The chemical problem at this site was how to fit a helical binder against a surface of mixed character. On the target, the UPF0538 protein C2orf76 homolog, a proline-rich stretch offered nonpolar rings and backbone, while a neighbouring region presented histidine, asparagine and basic side chains, polar groups that are costly to strip of water.

Target sequence: MATVTVRLIRSFEHRNLKHVVYHDVDLSQNTKVFKDFVRNDILTRPGLPPPFKKYSYDTLKISHKAYGTKSNDPVINLEDDENLILKDEHTLKENGIENETELSFFRLEDYLVYKENPHLVW

The starting design was a 70-residue minibinder that met the site with two helices: SLRPPSKKELRIIDDIEDALYDIAELKAQRAAARAAGGSEEALEFLEEIIREYEAYVRELMRELARRRAQ

Folding the sequences together gives this model.
Amino acid sequence: MATVTVRLIRSFEHRNLKHVVYHDVDLSQNTKVFKDFVRNDILTRPGLPPPFKKYSYDTLKISHKAYGTKSNDPVINLEDDENLILKDEHTLKENGIENETELSFFRLEDYLVYKENPHLVW
Amino acid sequence: SLRPPSKKELRIIDDIEDALYDIAELKAQRAAARAAGGSEEALEFLEEIIREYEAYVRELMRELARRRAQ
């Protein structure tokens, strides 16, 4: 059982993001199951503005571990996708999730566009 | 009503305050993007998000008022 923070990224360039904390997460569960759980939780979660409920999150990426290195990009670590993007067919544990891991949840298409020309609108 | 807010009402107030903070931040981003010659697509995206937030705040304020009248 672990505590996992999920950063919902509605927009990378505008820093439109919210955090949701999950306690007692079973790390032996399949990643696809966890993604479905988070998507369903978002739909009914009080305090989330509608733009976060009307978005098709499909990709989880490790942003921080409790003792991990911070990235240089203020929104998300743009490096190491091969190791940090979670694979649906693996468990959370197999994907490297630990207690107090911070994940980002977003649309891959929007991430790839941002990654090609990362800039902030402010 | 002059009674203290309930726990539910306090949560609605917190949600309104959080949304108002986000609206202020998004409006600052819109102003900065406009001053920098931002694309019409980027400006329209921000305007749509701001409209959705403002409608959300209006609904929360209506709900708060309804509960306070009970």
């Amino acid at each position: 059982m672990a505590t996992v923070t999920v950063r919902l990224i509605r927009s990378f360039e505008h820093r439109n993001l919210k955090h949701v904390v999950y306690h007692d997460v079973d790390l032996s569960q399949n990643t696809k199951v966890f993604k479905d759980f988070v998507r369903n939780d978002i739909l009914t979660r009080p305090g989330l503005p509608p733009p976060f409920k009307k978005y098709s999150y499909d990709t989880l990426k490790i942003s921080h571990k409790a003792y991990g290195t911070k990235s240089n990009d203020p929104v998300i670590n743009l490096e190491d996708d091969e190791n940090l993007i979670l694979k649906d067919e693996h468990t959370l544990k197999e994907n490297g999730i630990e207690n107090e891991t911070e994940l980002s949840f977003f649309r891959l298409e929007d991430y790839l566009v941002y990654k090609e020309n990362p800039h902030l609108v402010w | 009503s002059l009674r203290p807010p309930s726990k539910k009402e306090l949560r609605i107030i917190d949600d309104i305050e959080d949304a108002l903070y986000d609206i202020a931040e998004l409006k600052a981003q819109r102003a900065a993007a406009r001053a920098a010659g931002g694309s019409e697509e980027a400006l329209e995206f921000l305007e749509e998000i701001i409209r959705e937030y403002e409608a959300y705040v209006r609904e929360l304020m209506r709900e708060l008022a309804r509960r306070r009248a009970q």

None of these binders was made or assayed, so the structures and binding effects are all predictions. Each variant was built on the incumbent, the best design up to that point, and compared with it.

## Variant 1: F45Y

F45Y added a hydroxyl to Phe45, on the binder's second helix, which lay against the target's Arg10, Ser11 and His14. I'd call the replacement neutral for predicted binding, and the starting design remained the incumbent. The tyrosine kept Ser11 and His14 but let go of Arg10, suggesting that those retained ring contacts were enough.

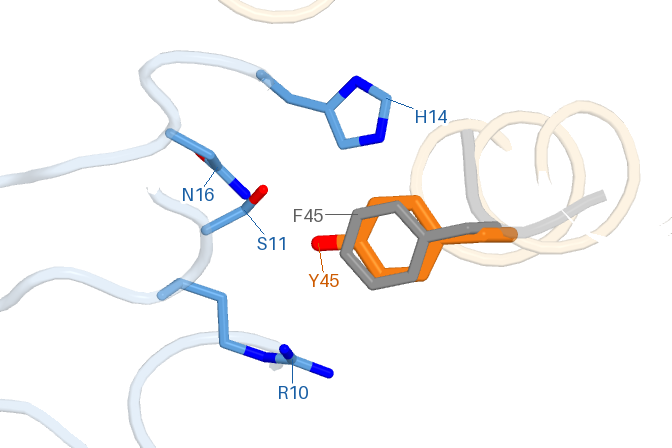
F45Y, with the old side chain in gray, the new one in orange, and target Arg10, Ser11, His14 and Asn16 in blue. Here and below, any dashes link polar atoms that lie close in one sampled model; some don't hold up in repeat predictions, and the text doesn't count them.

## Variant 2: Y53L

Y53L replaced a second-helix tyrosine that hydrogen-bonded to target Asn16 and rested on Pro49 and Pro51. This variant's modelled grip on the target was looser than before. No reliable pose emerged, but leucine has neither a hydroxyl nor a flat face to lay against proline, and either loss could have mattered.

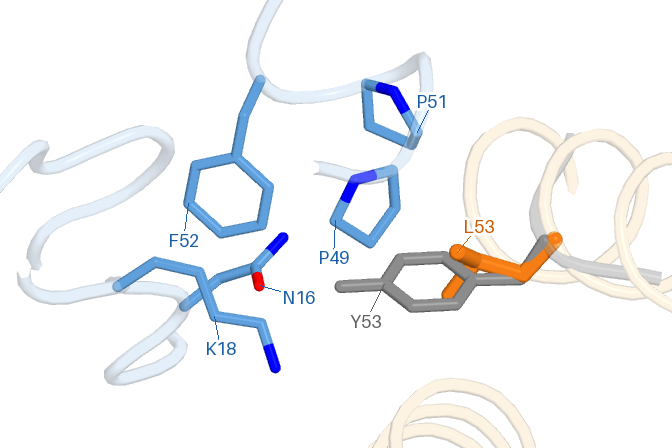
Y53L beside target Asn16, Pro49 and Pro51.

## Variant 3: E52Y

The binder's neighbouring Glu52 leaned on target Pro51. Introducing E52Y brought a large decline in predicted binding. The complex could not be placed with confidence, so I can only infer that the added bulk or the lost negative charge suited this spot poorly.

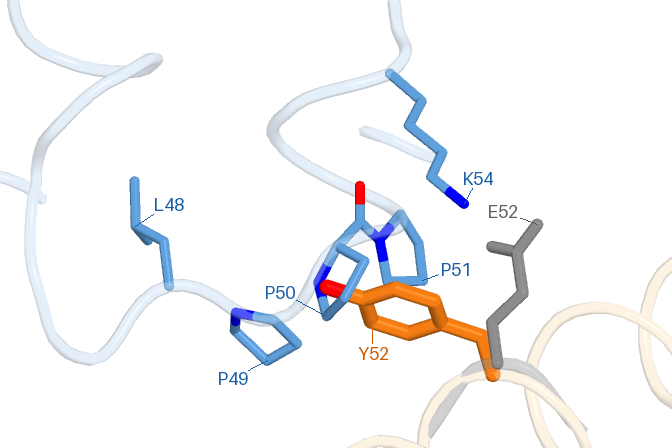
E52Y laid onto the incumbent's pose, near target Pro50, Pro51 and Lys54.

## Variant 4: I49M/Y56F

I49M/Y56F changed two second-helix residues: Ile49, which touched target Pro51, and Tyr56, which covered Pro49 and Pro50. The computed consequence for complex formation was a large gain, and this variant became the incumbent.

Met49 reached target Asn16 as well as Pro51, Phe56 spread along the target from Gly47 to Pro50, and the binder's Asp15 came to rest on Gly47. Shedding the hydroxyl may have let the ring settle against the loop while flexible methionine filled nearby space, though neither replacement was tried alone.

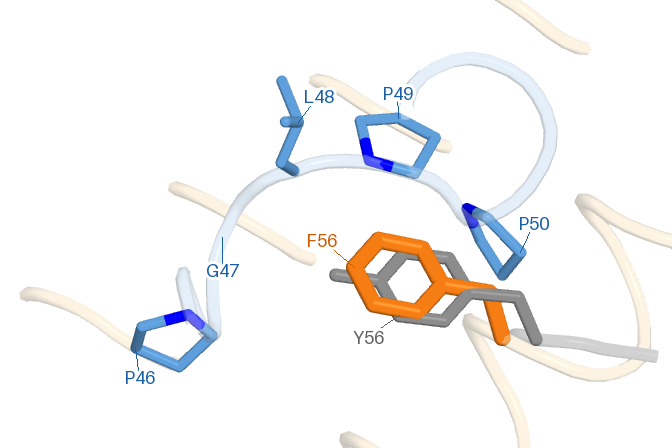
Y56F against the target stretch from Pro46 to Pro50.

## Variant 5: F45K/F56I

F45K/F56I removed two binder rings: Phe45, now on target Ser11 and His14, and Phe56, on Gly47 through Pro50. Together they made the binder engage the target far worse in the prediction. There was no dependable pose to inspect. Losing flat packing surfaces at both ends of the helix's contact face seemed a likely cause, perhaps compounded by placing lysine near target Arg10.

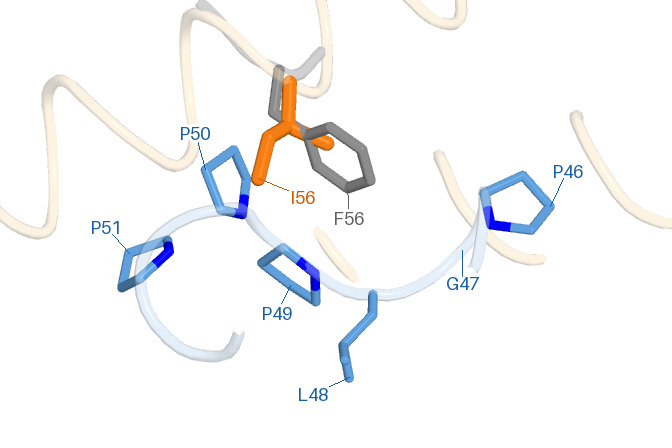
F56I superposed on the incumbent's pose, with target Pro46 through Pro51.

## Variant 6: Q29K

Q29K altered the first helix, where Gln29 hydrogen-bonded to both the backbone and side chain of target His14 and packed against His14 and Trp122. I'd call it a loser for predicted binding. Lysine kept only the backbone bond. An amide can both donate and accept hydrogen bonds, and the longer, donor-only lysine apparently could not reproduce that fit.

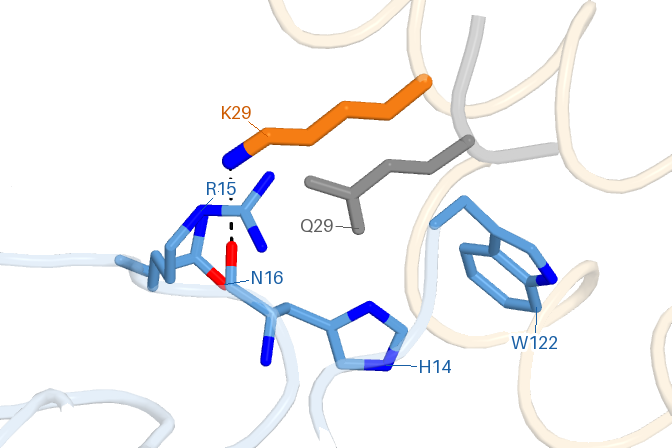
Q29K among target His14, Arg15, Asn16 and Trp122.

## Variant 7: D15E/Q29H/E52D/Y53F

Before D15E/Q29H/E52D/Y53F, the binder's Asp15 touched target Gly47, and its Gln29 held His14 and Trp122. Binder Glu52 rested on Pro51 and by now formed a salt bridge with target Lys54, while Tyr53 lay on Pro49 and Pro51. The variant's predicted grip was far looser than before.

His29 kept the packing but lost both hydrogen bonds to His14. Elsewhere contacts held or grew: Glu15 bonded to the Gly47 backbone, Asp52 retained its partners, Phe53 added target Phe52, and Met49 added target Arg10. I suspected the lost His14 bonds, but four simultaneous replacements left that unproven.

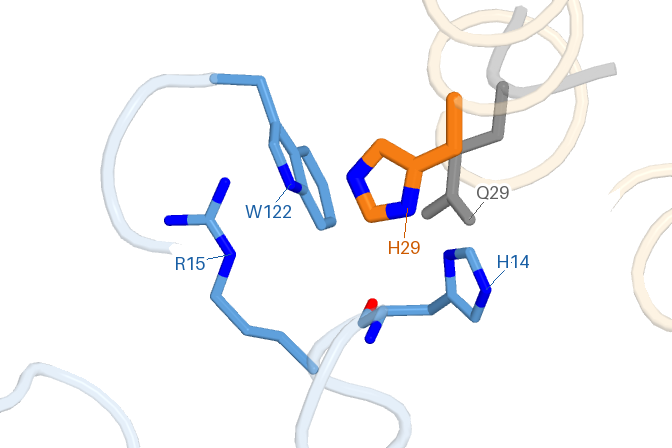
Q29H next to target His14, Arg15 and Trp122.

## Variant 8: D22N/E25K/A28W/F45V

In the incumbent, Asp22 formed a salt bridge with target Lys18, Glu25 had no steady partner, Ala28 grazed Trp122, and Phe45 covered Ser11 and His14. Introducing D22N/E25K/A28W/F45V gave a steep decline in modelled binding. The pose was uncertain. Removing acids opposite a basic surface and shrinking the ring to valine were both plausible costs, as was crowding by the new tryptophan.

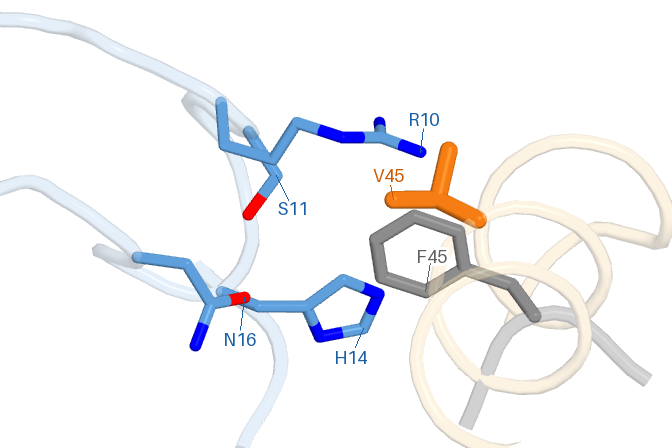
F45V with target Arg10, Ser11, His14 and Asn16.

## Variant 9: Q29E/F45E

Q29E/F45E put acids in place of two binder residues that shared target His14, with Gln29 also touching Trp122 and Phe45 touching Ser11. The predicted consequence for complex formation was a large loss. No trustworthy geometry resulted. Basic neighbours on the target probably could not repay the cost of desolvating carboxylates where an amide donor and a ring had been.

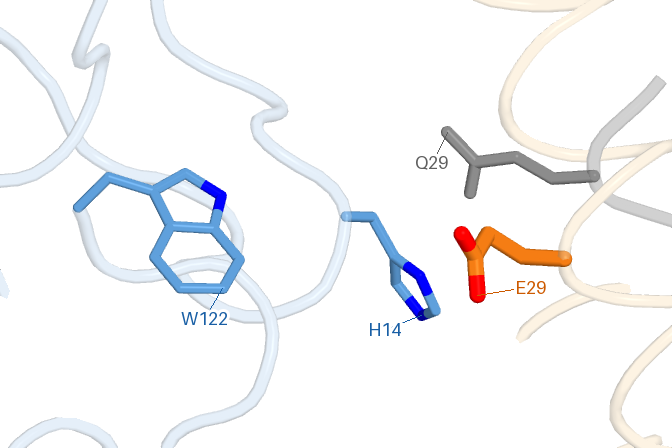
Q29E beside target His14 and Trp122.

## Variant 10: D15W

D15W enlarged Asp15, the first-helix residue resting on target Gly47. The replacement made the design bind better in the model, and it was carried forward. Trp15 covered Pro46 as well as Gly47. Glycine leaves its backbone accessible, and a broad indole presumably suited that surface and the adjacent proline better than a small carboxylate did.

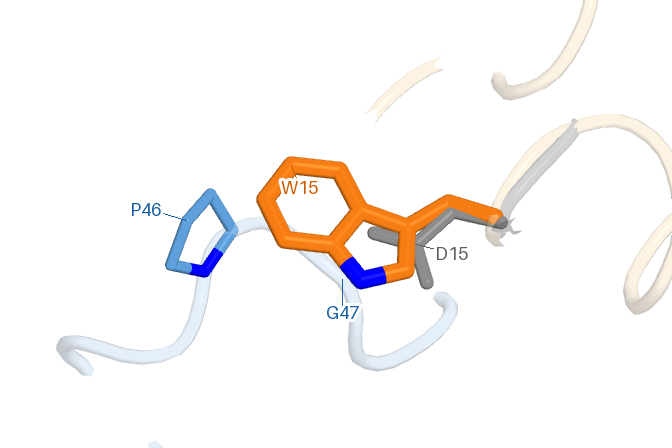
D15W at target Pro46 and Gly47.

## Variant 11: Q29K/F45Y

Q29K/F45Y revisited binder Gln29, still on target His14 and Trp122, and Phe45, still on Ser11 and His14. I'd call the pair a loser for computed binding. Lys29 again kept only the His14 backbone bond. Tyr45 retained its packing and gained a hydrogen bond to target Asn16, with which Met49 lost contact. The earlier single replacements pointed to lysine as the likelier cause.

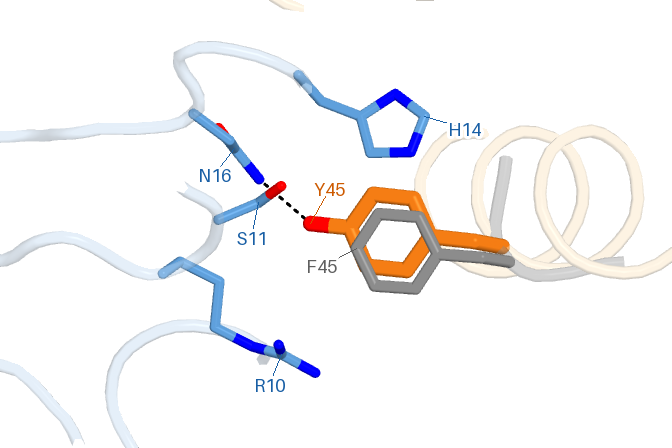
F45Y near target Ser11, His14 and Asn16.

## Variant 12: K8F/Q29V/F45V/E52R

K8F/Q29V/F45V/E52R changed binder Lys8, which had no lasting target contact, along with Gln29 and Phe45 around target His14 and Glu52 against Pro51 and Lys54. The variant's expected grip was much looser than before. Without a credible pose I could not divide the blame, although the amide, the ring and the acid had all gone at once.

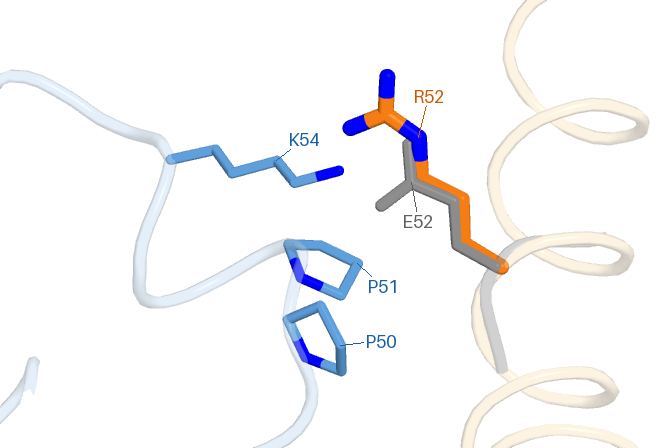
E52R overlaid on the incumbent's pose, with target Pro50, Pro51 and Lys54.

## Variant 13: A42S

Ala42, on the binder's second helix, made no consistent contact with the target. Introducing A42S produced no real shift in predicted binding, and the incumbent stayed. The serine did hydrogen-bond to target His14, but such a bond may only have repaid the interactions with water that it displaced.

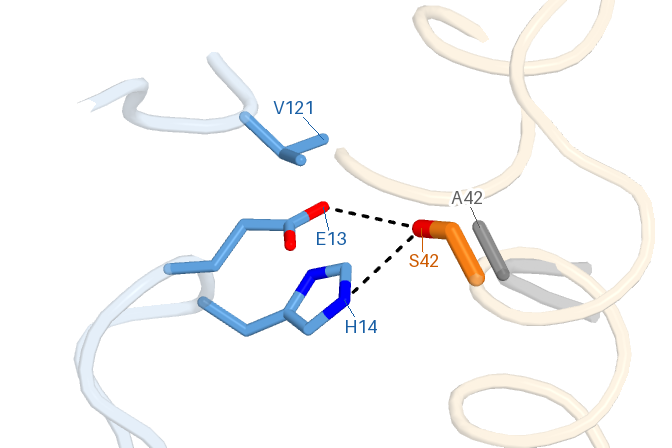
A42S near target Glu13, His14 and Val121.

## Variant 14: L26V/L46Q

L26V/L46Q replaced a leucine on each binder helix: Leu26 brushed target Asn16, and Leu46 sat against His14. The modelled consequence for complex formation was a loss. Both new residues kept those contacts, but binder Gln29 lost its packing and side-chain bond with His14, and Glu52 lost its bridge to target Lys54. One or both leucines may have helped hold the other interface residues in position.

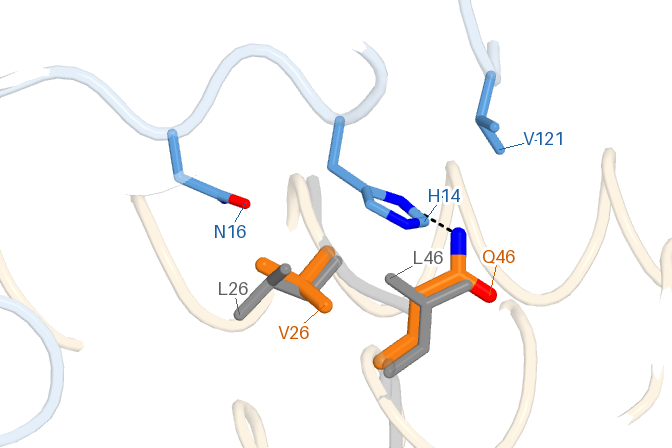
L26V/L46Q with target His14, Asn16 and Val121.

## Variant 15: E52R

E52R alone reversed the charge of binder Glu52, which touched target Pro51 and paired with Lys54. It made the design bind far worse in the prediction. The pose was unresolved, but trading attraction to Lys54 for repulsion was a natural explanation, consistent with the earlier cost of neutral tyrosine here.

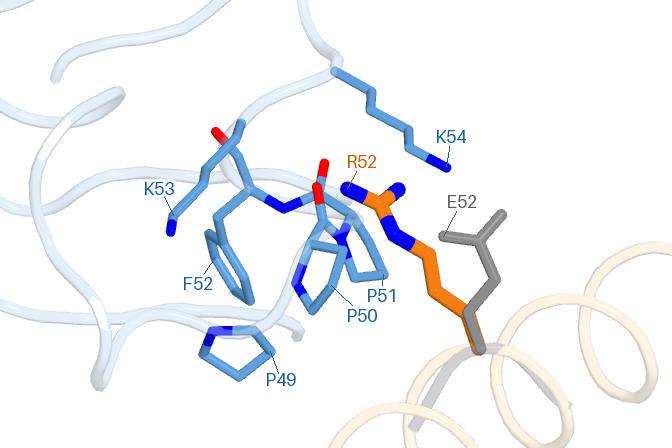
E52R placed on the incumbent's pose, alongside target Pro49 through Lys54.

## Variant 16: W15H/F45Y

W15H/F45Y exchanged the binder rings lying on target Pro46 and Gly47 and on Ser11 and His14, respectively. I'd call this a loser for predicted binding. His15 reached only Gly47, while Tyr45 again kept its packing and bonded to target Asn16 as Met49 lost that contact. Since F45Y had been neutral alone, albeit in the starting design, reduced coverage of Pro46 seemed the better explanation.

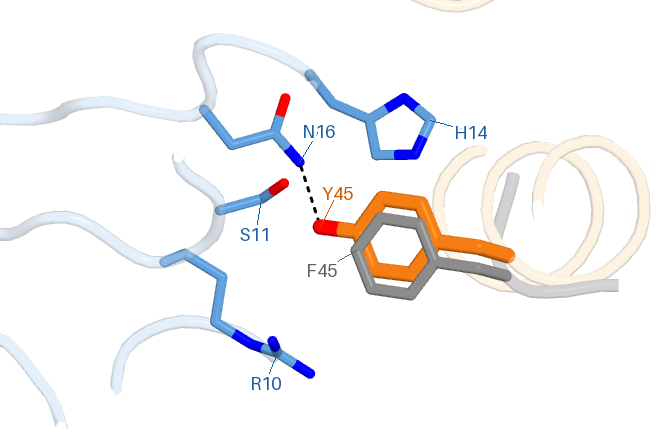
F45Y facing target Arg10, Ser11, His14 and Asn16.

## Variant 17: L26F/A32R/A33V/E41A

L26F/A32R/A33V/E41A changed the margins of the interface. Binder Leu26 only skimmed target Asn16, and Ala32, Ala33 and Glu41 had no stable target partners in the incumbent. The variant's predicted grip was tighter than before, and all four replacements were kept.

Phe26 packed against Asn16, Arg32 lay on target Trp122 and bonded to its backbone, Val33 just reached Val121, and Ala41 stayed out of contact. Binder Tyr53 regained its hydrogen bond to Asn16, while Met49 lost touch with that residue. The added contacts apparently outweighed any repulsion between Arg32 and nearby target Arg15, but no single replacement could be credited.

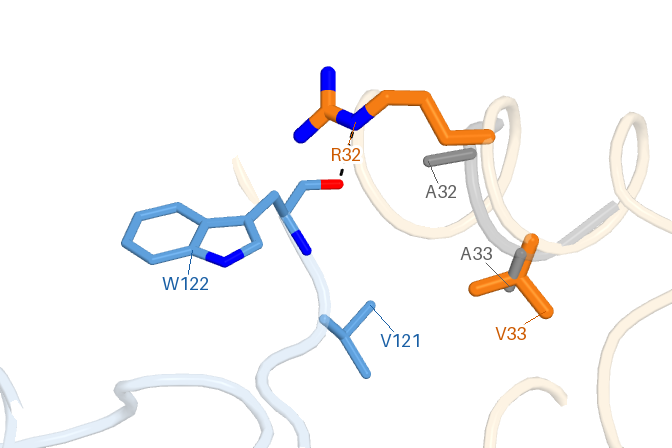
A32R/A33V beside target Val121 and Trp122.

## Variant 18: E52Y

E52Y came up again in the new incumbent, where Glu52 still met target Pro51 and Lys54. Introducing it caused a sharp decline in computed binding, so it was not kept. Once more no convincing pose was found, suggesting that the contacts gained elsewhere could not make up for exchanging this acid for a bulky ring.

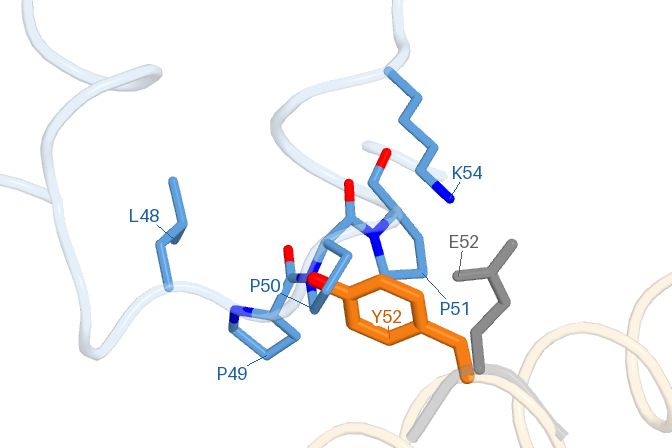
E52Y mapped onto the incumbent's pose, near target Pro50, Pro51 and Lys54.

## The design and the site

The best design overall was variant 17, which carried D15W/L26F/A32R/A33V/E41A/I49M/Y56F. It had a confidently modelled interface and was predicted to bind far better than the start.

Final sequence: SLRPPSKKELRIIDWIEDALYDIAEFKAQRARVRAAGGSEAALEFLEEMIREYEAFVRELMRELARRRAQ

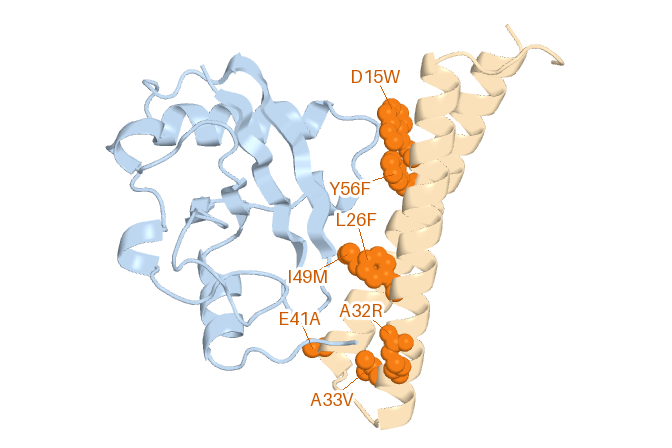
The whole final complex, with the target in pale blue, the binder in pale orange, and side chains that differ from the start as orange spheres.

Along the target's Pro46 to Pro51 stretch, the predictions favored broad rings and nonpolar packing from the binder: tryptophan at 15, tyrosine at 53, and methionine at 49 together with phenylalanine at 56. Around target His14 they favored the hydrogen-bonding amide of Gln29, supported by Leu46 and an aromatic ring at 45. Binder Phe26 and Arg32, favored as part of a group, added coverage of Asn16 and Trp122.

The preferred design also met the target's basic residues with acids, pairing binder Asp22 with Lys18, Glu25 with Arg15 and Glu52 with Lys54. Only Glu52 was probed alone, and the predictions strongly favored it over tyrosine or arginine. They argued against lysine at 29, leucine at 53, and combinations that stripped the interface of its rings, and they gave no reason to value an extra hydrogen bond for its own sake.